# Reading a nanobody interface on an anti-sigma factor antagonist

The surface this nanobody covers is mostly β-strand, bordered by loops and a helix, with greasy side chains lying close to acidic ones. It belongs to an anti-sigma factor antagonist from Succinivibrionaceae.

Target: MQVTTSKLENKTLFAIDGRIDATTAPQLENTMLGKTQEASEAVLVDFSNVEYISSAGLRTMLKLAKLCNSKKLALRLFGLKPNVLEVFKVSGFSGIIKINADLNEALSSL

Starting nanobody: QVQLQESGGGLVQPGGSLRLSCAASGTDSSFNSLGWYRQAPGKERELVASIYPPRVGAYAESVEGRFTISRDNVKNTLYLQMNSLKPEDTAMYYCRDRKDGSWGQGTQVTVSS

Here is the predicted structure of the unmutated complex.
């Protein structure tokens, strides 16, 4: 699992590659929560190369959502593959975290 | 599977500029998931820039404001314009298709006086 951080104007973009499970979620959490402390306007998360997400990964996303809410930052996930999107839907997280099809839709929703 | 060929690297003085090119071809030659990465000696590969449709660029903090990613859909070519180059930009530069995990062979950029 790899996570990269980049800037899109005043927004922070995380791109995640691979599997988000109990062994990889701690690294992902440290990176995203740490960088989000310095973020402004919005945090965008590119899921297009995420193959799998576990309950540990869902908890990590919830922590990110809580941090963004406390800092009044918008949070948008995008590009979720069907199997990963289904996990969010079945778990009820799609009602808590805004998910868009692609970056353009995410940006338009801000 | 996409085939990737980088070019445009070389030796340049600090403050100089280079433009890298990545020609893409193959059965899956879509540019929807291309980006530039670099690997300096003794370091891991790192993202330099990504391009999202239609032409939205995102940049590593270390290069923001100095580098510009762009694409030419007619030529199926991805570009990285690198301005105000610094010695710490010295690295092997790669283009990558994130969708199928393909890497090019790389092009060396050396910034030295």
């Amino acid at each position: 699992m790899q996570v990269t951080t980049s800037k899109l104007e005043n927004k922070t973009l995380f791109a995640i590659d691979g599997r988000i499970d109990a062994t990889t979620a701690p690294q992902l959490e440290n990176t995203m929560l740490g960088k989000t402390q310095e973020a402004s306007e919005a945090v965008l998360v590119d899921f297009s190369n995420v193959e799998y997400i576990s309950s540990a990964g869902l908890r990590t996303m919830l922590k990110l959502a809580k941090l963004c809410n406390s800092k009044k930052l918008a949070l948008r996930l995008f590009g979720l593959k069907p199997n990963v999107l289904e996990v969010f839907k079945v778990s009820g997280f799609s009602g808590i975290i805004k998910i868009n099809a692609d970056l353009n839709e995410a940006l338009s929703s801000l | 599977q996409v085939q990737l060929q980088e070019s445009g690297g070389g030796l340049v003085q600090p403050g100089g500029s280079l433009r890298l090119s990545c020609a893409a071809s193959g059965t899956d030659s879509s540019f929807n998931s291309l980006g530039w990465y670099r690997q300096a000696p003794g370091k891991e590969r790192e993202l330099v820039a990504s391009i999202y449709p239609p032409r939205v660029g995102a940049y590593a903090e270390s290069v923001e404001g100095r580098f510009t990613i762009s694409r030419d859909n007619v030529k199926n070519t991805l570009y990285l314009q690198m301005n105000s180059l610094k010695p710490e930009d010295t690295a092997m530069y790669y283009c990558r298709d994130r969708k199928d995990g393909s890497w090019g062979q790389g092009t060396q950029v050396t910034v030295s006086s």

All structures and binding outcomes here are computed predictions, not assay measurements. Every swap is made in the binder, on the current lead, which is the best design so far. Numbering runs sequentially along each chain and follows no antibody scheme.

## 1. Position 52

The first variant swaps Y to W at position 52, in CDR2. The tyrosine rests against target L13, D46, F78 and L103 and hydrogen-bonds to D46. The result is predicted to be a far looser binder than the starting design. No reliable pose emerges; the larger ring, lacking a hydroxyl, probably fits this site poorly.

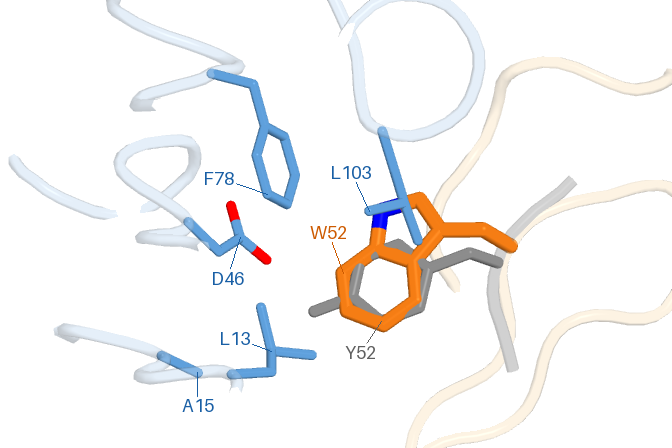
Y to W at position 52 beside target L13, D46, F78 and L103, with the old side chain gray, the new one orange and target residues blue. Here and below, any dashes link polar atoms that lie close in one sampled model; some don't hold up in repeat predictions, and the text doesn't count them.

## 2. Positions 59, 96 and 98

This variant swaps Y to W at position 59, R to K at 96 and R to H at 98. Y59, in CDR2, hydrogen-bonds backbone to backbone with target K7. In CDR3, R96 forms a salt bridge with target D17, while R98 bridges D17 and D46 and contacts N49. Predicted affinity declines sharply. The pose is uncertain, and weaker charge pairing may contribute, though no swap is isolated.

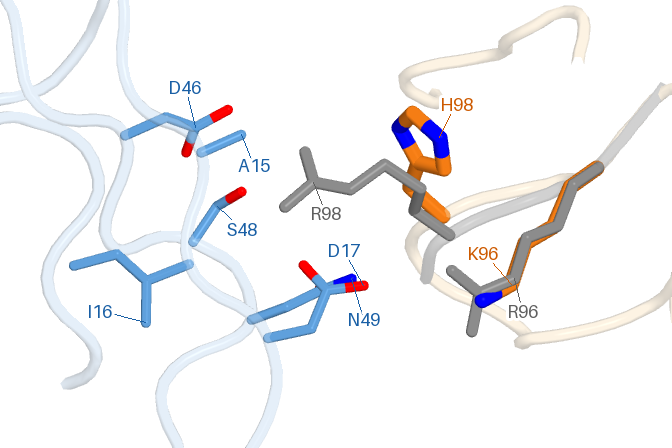
R to H at 98 and R to K at 96, laid onto the earlier pose near target D17, D46 and N49.

## 3. Positions 96 and 98

Here the arginines facing the target's aspartates change: R to K at position 96 and R to G at 98. The modelled binder holds the target far less firmly. K96 only grazes target D17, and G98 keeps just the backbone hydrogen bond to N49. Losing the salt bridges is the likely cost.

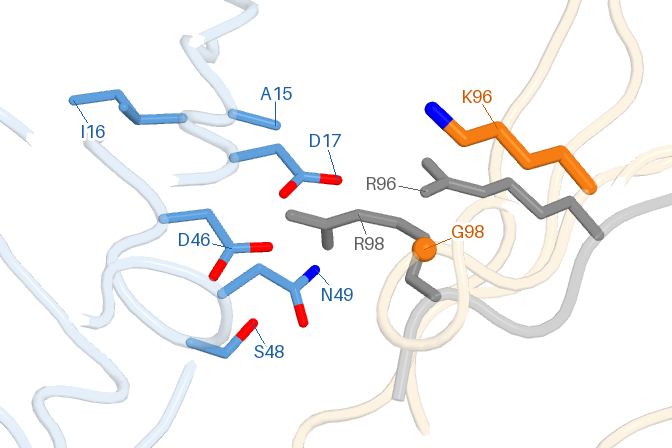
R to G at 98 and R to K at 96 near target D17, D46 and N49.

## 4. Position 96

Swapping R to N at position 96 removes that residue's bridge to target D17. Predicted binding is roughly maintained, and the lead stays. N96 merely brushes target N49, and binder Y59 and E64 leave target K7. However, framework Y37 now hydrogen-bonds to target D17 and N49, which may compensate.

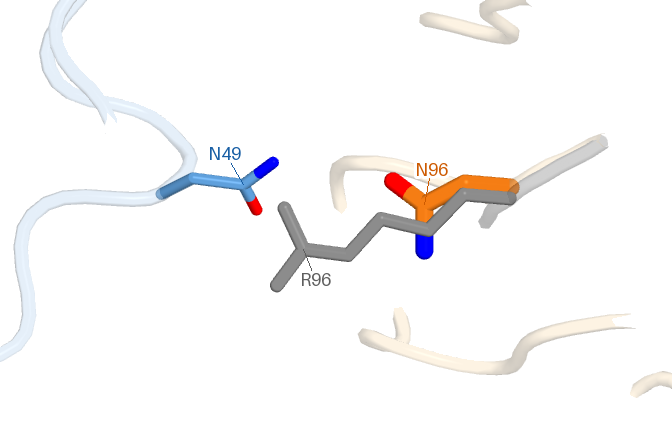
R to N at 96 near target N49, with the old binder laid onto the new pose.

## 5. Position 52

Y to F at position 52 removes only the hydroxyl that bonds to target D46. The modelled complex appears less stable than the current lead. F52 still lies against target L13, F78 and L103 but loses D46, suggesting that the hydroxyl adds something the ring cannot supply.

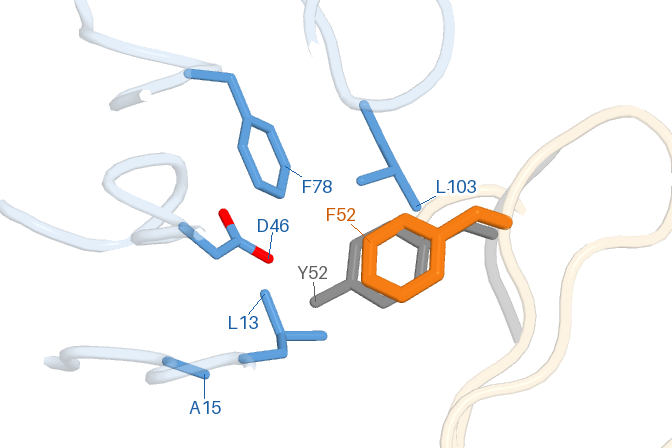
Y to F at 52 among target L13, D46, F78 and L103.

## 6. Positions 54, 57 and 59

The swaps are P to I at position 54, G to H at 57 and Y to Q at 59. P54 grazes target N104, G57 skims K7 and L8, and Y59 bonds to K7's backbone. Together they are predicted to be highly detrimental to binding. No dependable pose results; replacing both proline and glycine may reshape CDR2.

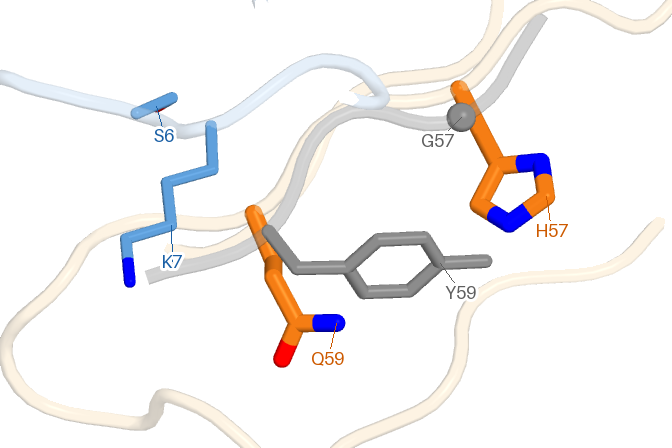
Y to Q at 59 and G to H at 57 near target S6 and K7.

## 7. Positions 52 and 59

Y to M at position 52 replaces the ring by target D46 and F78, while Y to I at 59 changes the backbone partner of target K7. The variant is predicted to bind far more loosely than the current lead, with no settled pose. Methionine offers neither ring nor hydroxyl, a plausible cause, although I59 may share the blame.

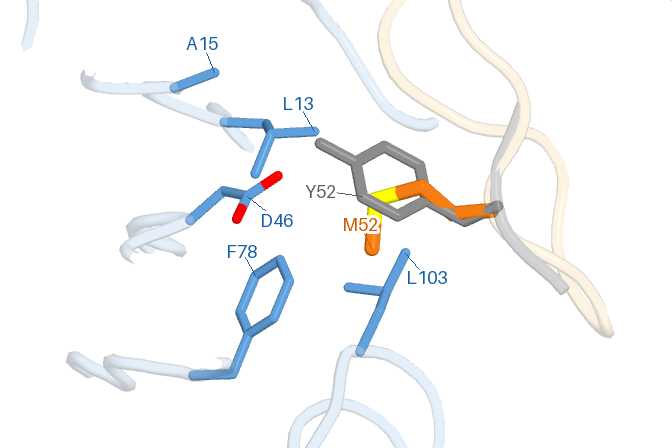
Y to M at 52, laid onto the earlier pose near target L13, D46, F78 and L103.

## 8. Position 53

P to A at position 53 replaces a proline with a backbone hydrogen bond to target N104. Computed affinity declines. A53 makes no lasting contact. Binder A58 gains target L8, but binder L47 leaves target T4, V56 leaves L103, and R98 loses its backbone bond to N49. Proline's rigidity probably helps position the loop.

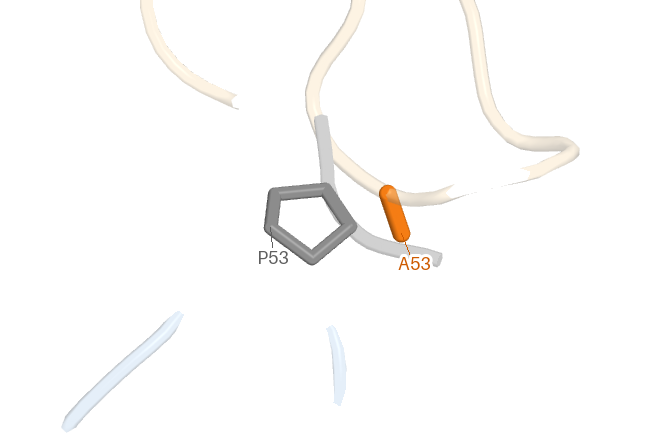
P to A at 53, with no target residue close enough to draw.

## 9. Position 99

K to T at position 99 changes a CDR3 residue that just brushes target N49. The modelled binder holds the target more firmly and becomes the current lead. T99 has no persistent contact. Elsewhere, binder Y37 and E44 gain hydrogen bonds to target D17 and Q2, respectively, and Y59 shifts its backbone bond from K7 to S6. Binder E64 leaves target K7, and R98 no longer nestles against N49. The benefit seems indirect, perhaps a reseating of the binder.

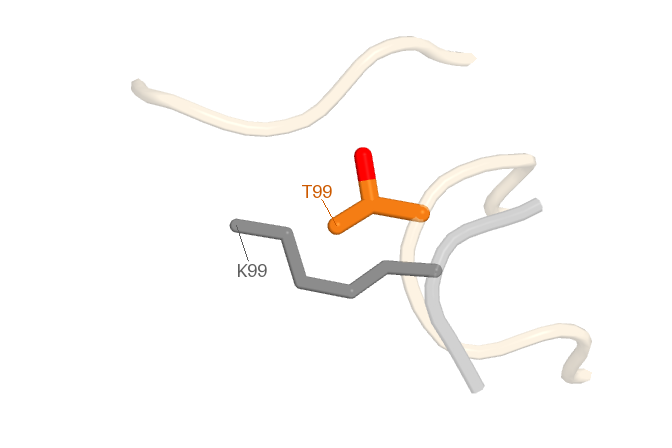
K to T at 99, with the old binder laid onto the new pose and no target residue close enough to draw.

## 10. Positions 29 and 54

This variant swaps S to I at position 29, which has no regular target contact, and P to L at 54, which grazes target N104. Predicted binding is reduced. Neither new residue adds contact, although binder R55 now bridges target E9 and reaches N104 and L107. These contacts do not explain the decline.

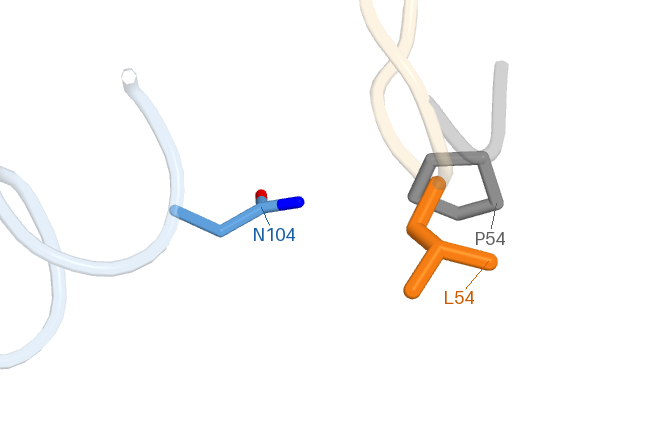
P to L at 54 beside target N104.

## 11. Positions 57 and 96

G to V at position 57 comes with R to N at 96. G57 skims target L8; R96 bridges D17 and now also bonds to N49. The modelled complex appears about as stable as the current lead, which is retained. V57 still only skims L8. N96 keeps the N49 bond, binder Y37 gains one there, and binder E44 moves from target Q2 to M1. Again, the bridge from 96 seems replaceable.

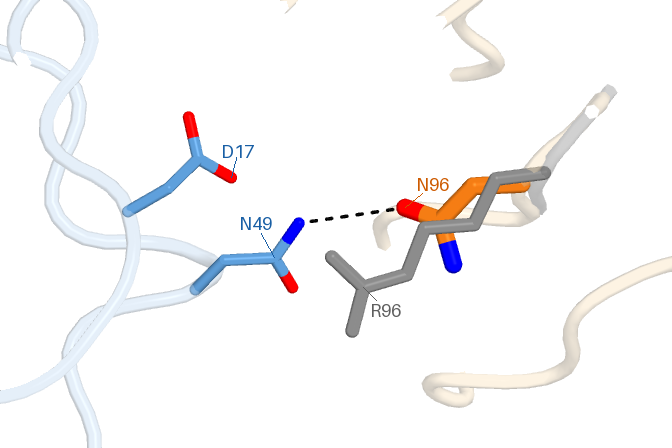
R to N at 96 near target D17 and N49.

## 12. Positions 55 and 58

The swaps are R to G at position 55, which has no lasting target contact, and A to T at 58, which lightly touches target S6 and L13. The pair is predicted to benefit binding and is carried forward. G55 makes no regular contact, and T58 only brushes target S6 and L8. A more comfortable CDR2 turn is conceivable, but the contacts offer no explanation.

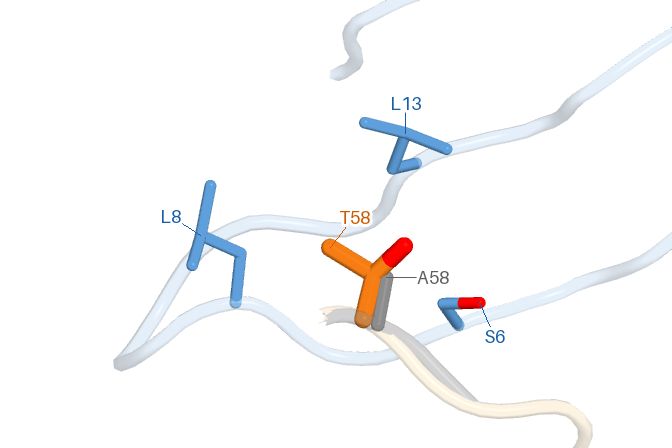
A to T at 58 near target S6, L8 and L13.

## 13. Positions 28, 33 and 34

In CDR1, this variant swaps D to T at position 28, S to T at 33 and L to M at 34, none of which consistently touches the target. It is predicted to be a tighter binder and becomes the current lead. The new residues also lack steady contacts, but binder R98 gains hydrogen bonds to target N49 as R96 loses its own. CDR1 may be influencing how CDR3 sits.

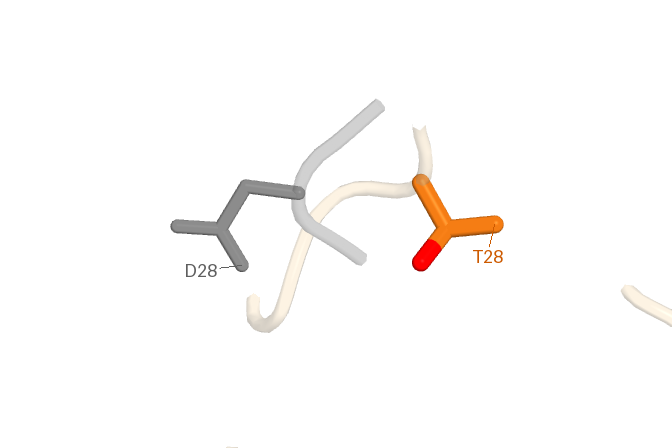
D to T at 28, with no target residue close enough to draw.

## 14. Position 52

Y to N at position 52 replaces the tyrosine that, in this lead, bonds to target D46 and lies against F78 and L103. Predicted affinity drops steeply, and the pose is unresolved. Asparagine can hydrogen-bond but is probably too short and polar to stand in for the ring.

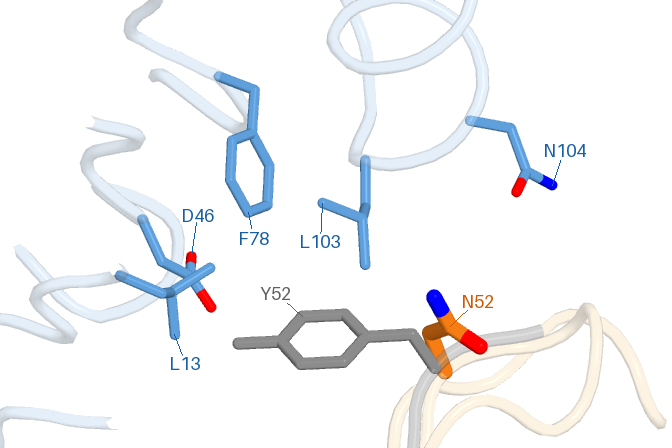
Y to N at 52, laid onto the earlier pose near target D46, F78 and L103.

## 15. Positions 52, 59 and 96

This variant swaps Y to Q at position 52, Y to D at 59 and R to F at 96. The old residues bond to target D46, S6 and D17, respectively. The binder is expected to hold the target far less firmly. No trustworthy pose appears. Losing Y52 could be enough, though the effects cannot be separated.

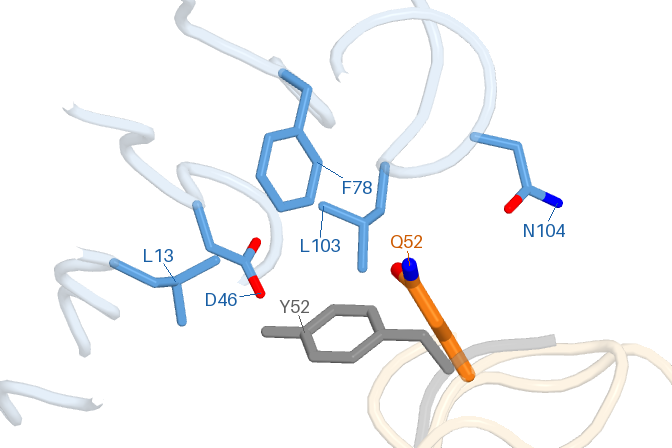
Y to Q at 52, laid onto the earlier pose near target D46, F78 and L103.

## 16. Position 52

Y to L at position 52 puts an aliphatic side chain where the ring meets target D46, F78 and L103. Predicted binding is greatly reduced, with no clear pose. Greasiness alone seems insufficient without tyrosine's flat shape and hydroxyl.

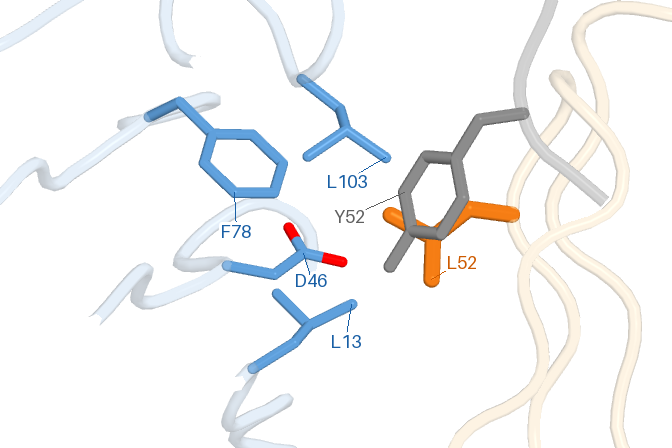
Y to L at 52 near target L13, D46, F78 and L103.

## 17. Position 58

T to Y at position 58 enlarges a residue that just grazes target S6. The modelled complex appears far less stable than the current lead. Y58 presses against target S6, L8, L13 and L103, and binder R96 and R98 gain bonds to target N49 and D17, respectively. But binder V56 loses target L8, E61 loses T5, and R98 loses a bond to N49. The ring probably displaces its neighbours, so added contact need not help.

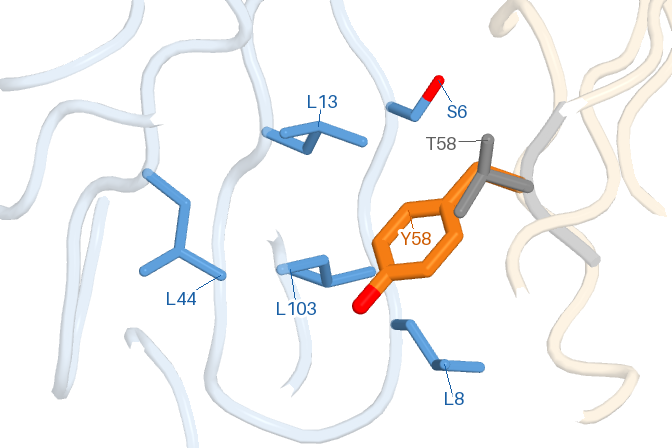
T to Y at 58 among target S6, L8, L13 and L103.

## What this target wants

The best design is variant 13, predicted to bind far better than the start, with a confidently modelled interface. It carries T28, T33, M34, G55, T58 and T99.

Final nanobody: QVQLQESGGGLVQPGGSLRLSCAASGTTSSFNTMGWYRQAPGKERELVASIYPPGVGTYAESVEGRFTISRDNVKNTLYLQMNSLKPEDTAMYYCRDRTDGSWGQGTQVTVSS

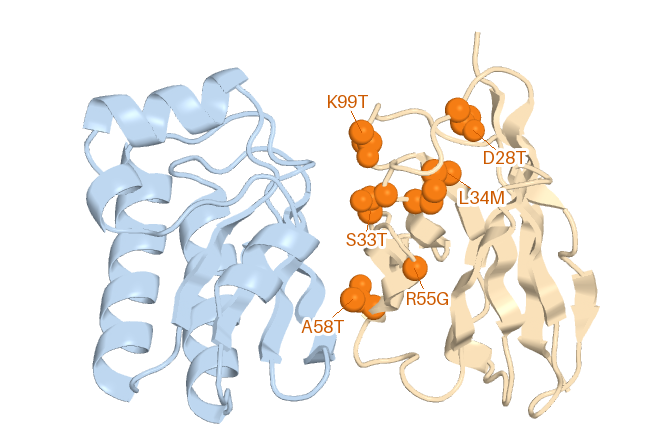
The final complex, with the target pale blue, the binder pale orange and side chains that differ from the start as orange spheres.

The predictions favor tyrosine at binder position 52 above all, with its ring against target F78 and L103 and its hydroxyl bonded to D46. They also favor proline at 53, by target N104. Arginine at 98, pairing with target D46 and bonding to N49, looks worth keeping, though it is never changed alone. Position 96, facing target D17, accepts arginine or asparagine.

Around this core, binder V56 covers target L8 and L103, and Y59's backbone bonds to target S6. The framework contributes too: binder Y37 meets target D17, E44 meets Q2, L47 meets T4, and E61 meets T5 and K35.

The predictions argue against replacing Y52 or P53, putting a bulky ring at 58, or stripping both CDR3 arginines. They favor keeping the core intact and adjusting residues with little direct contact, which is where every predicted gain arises.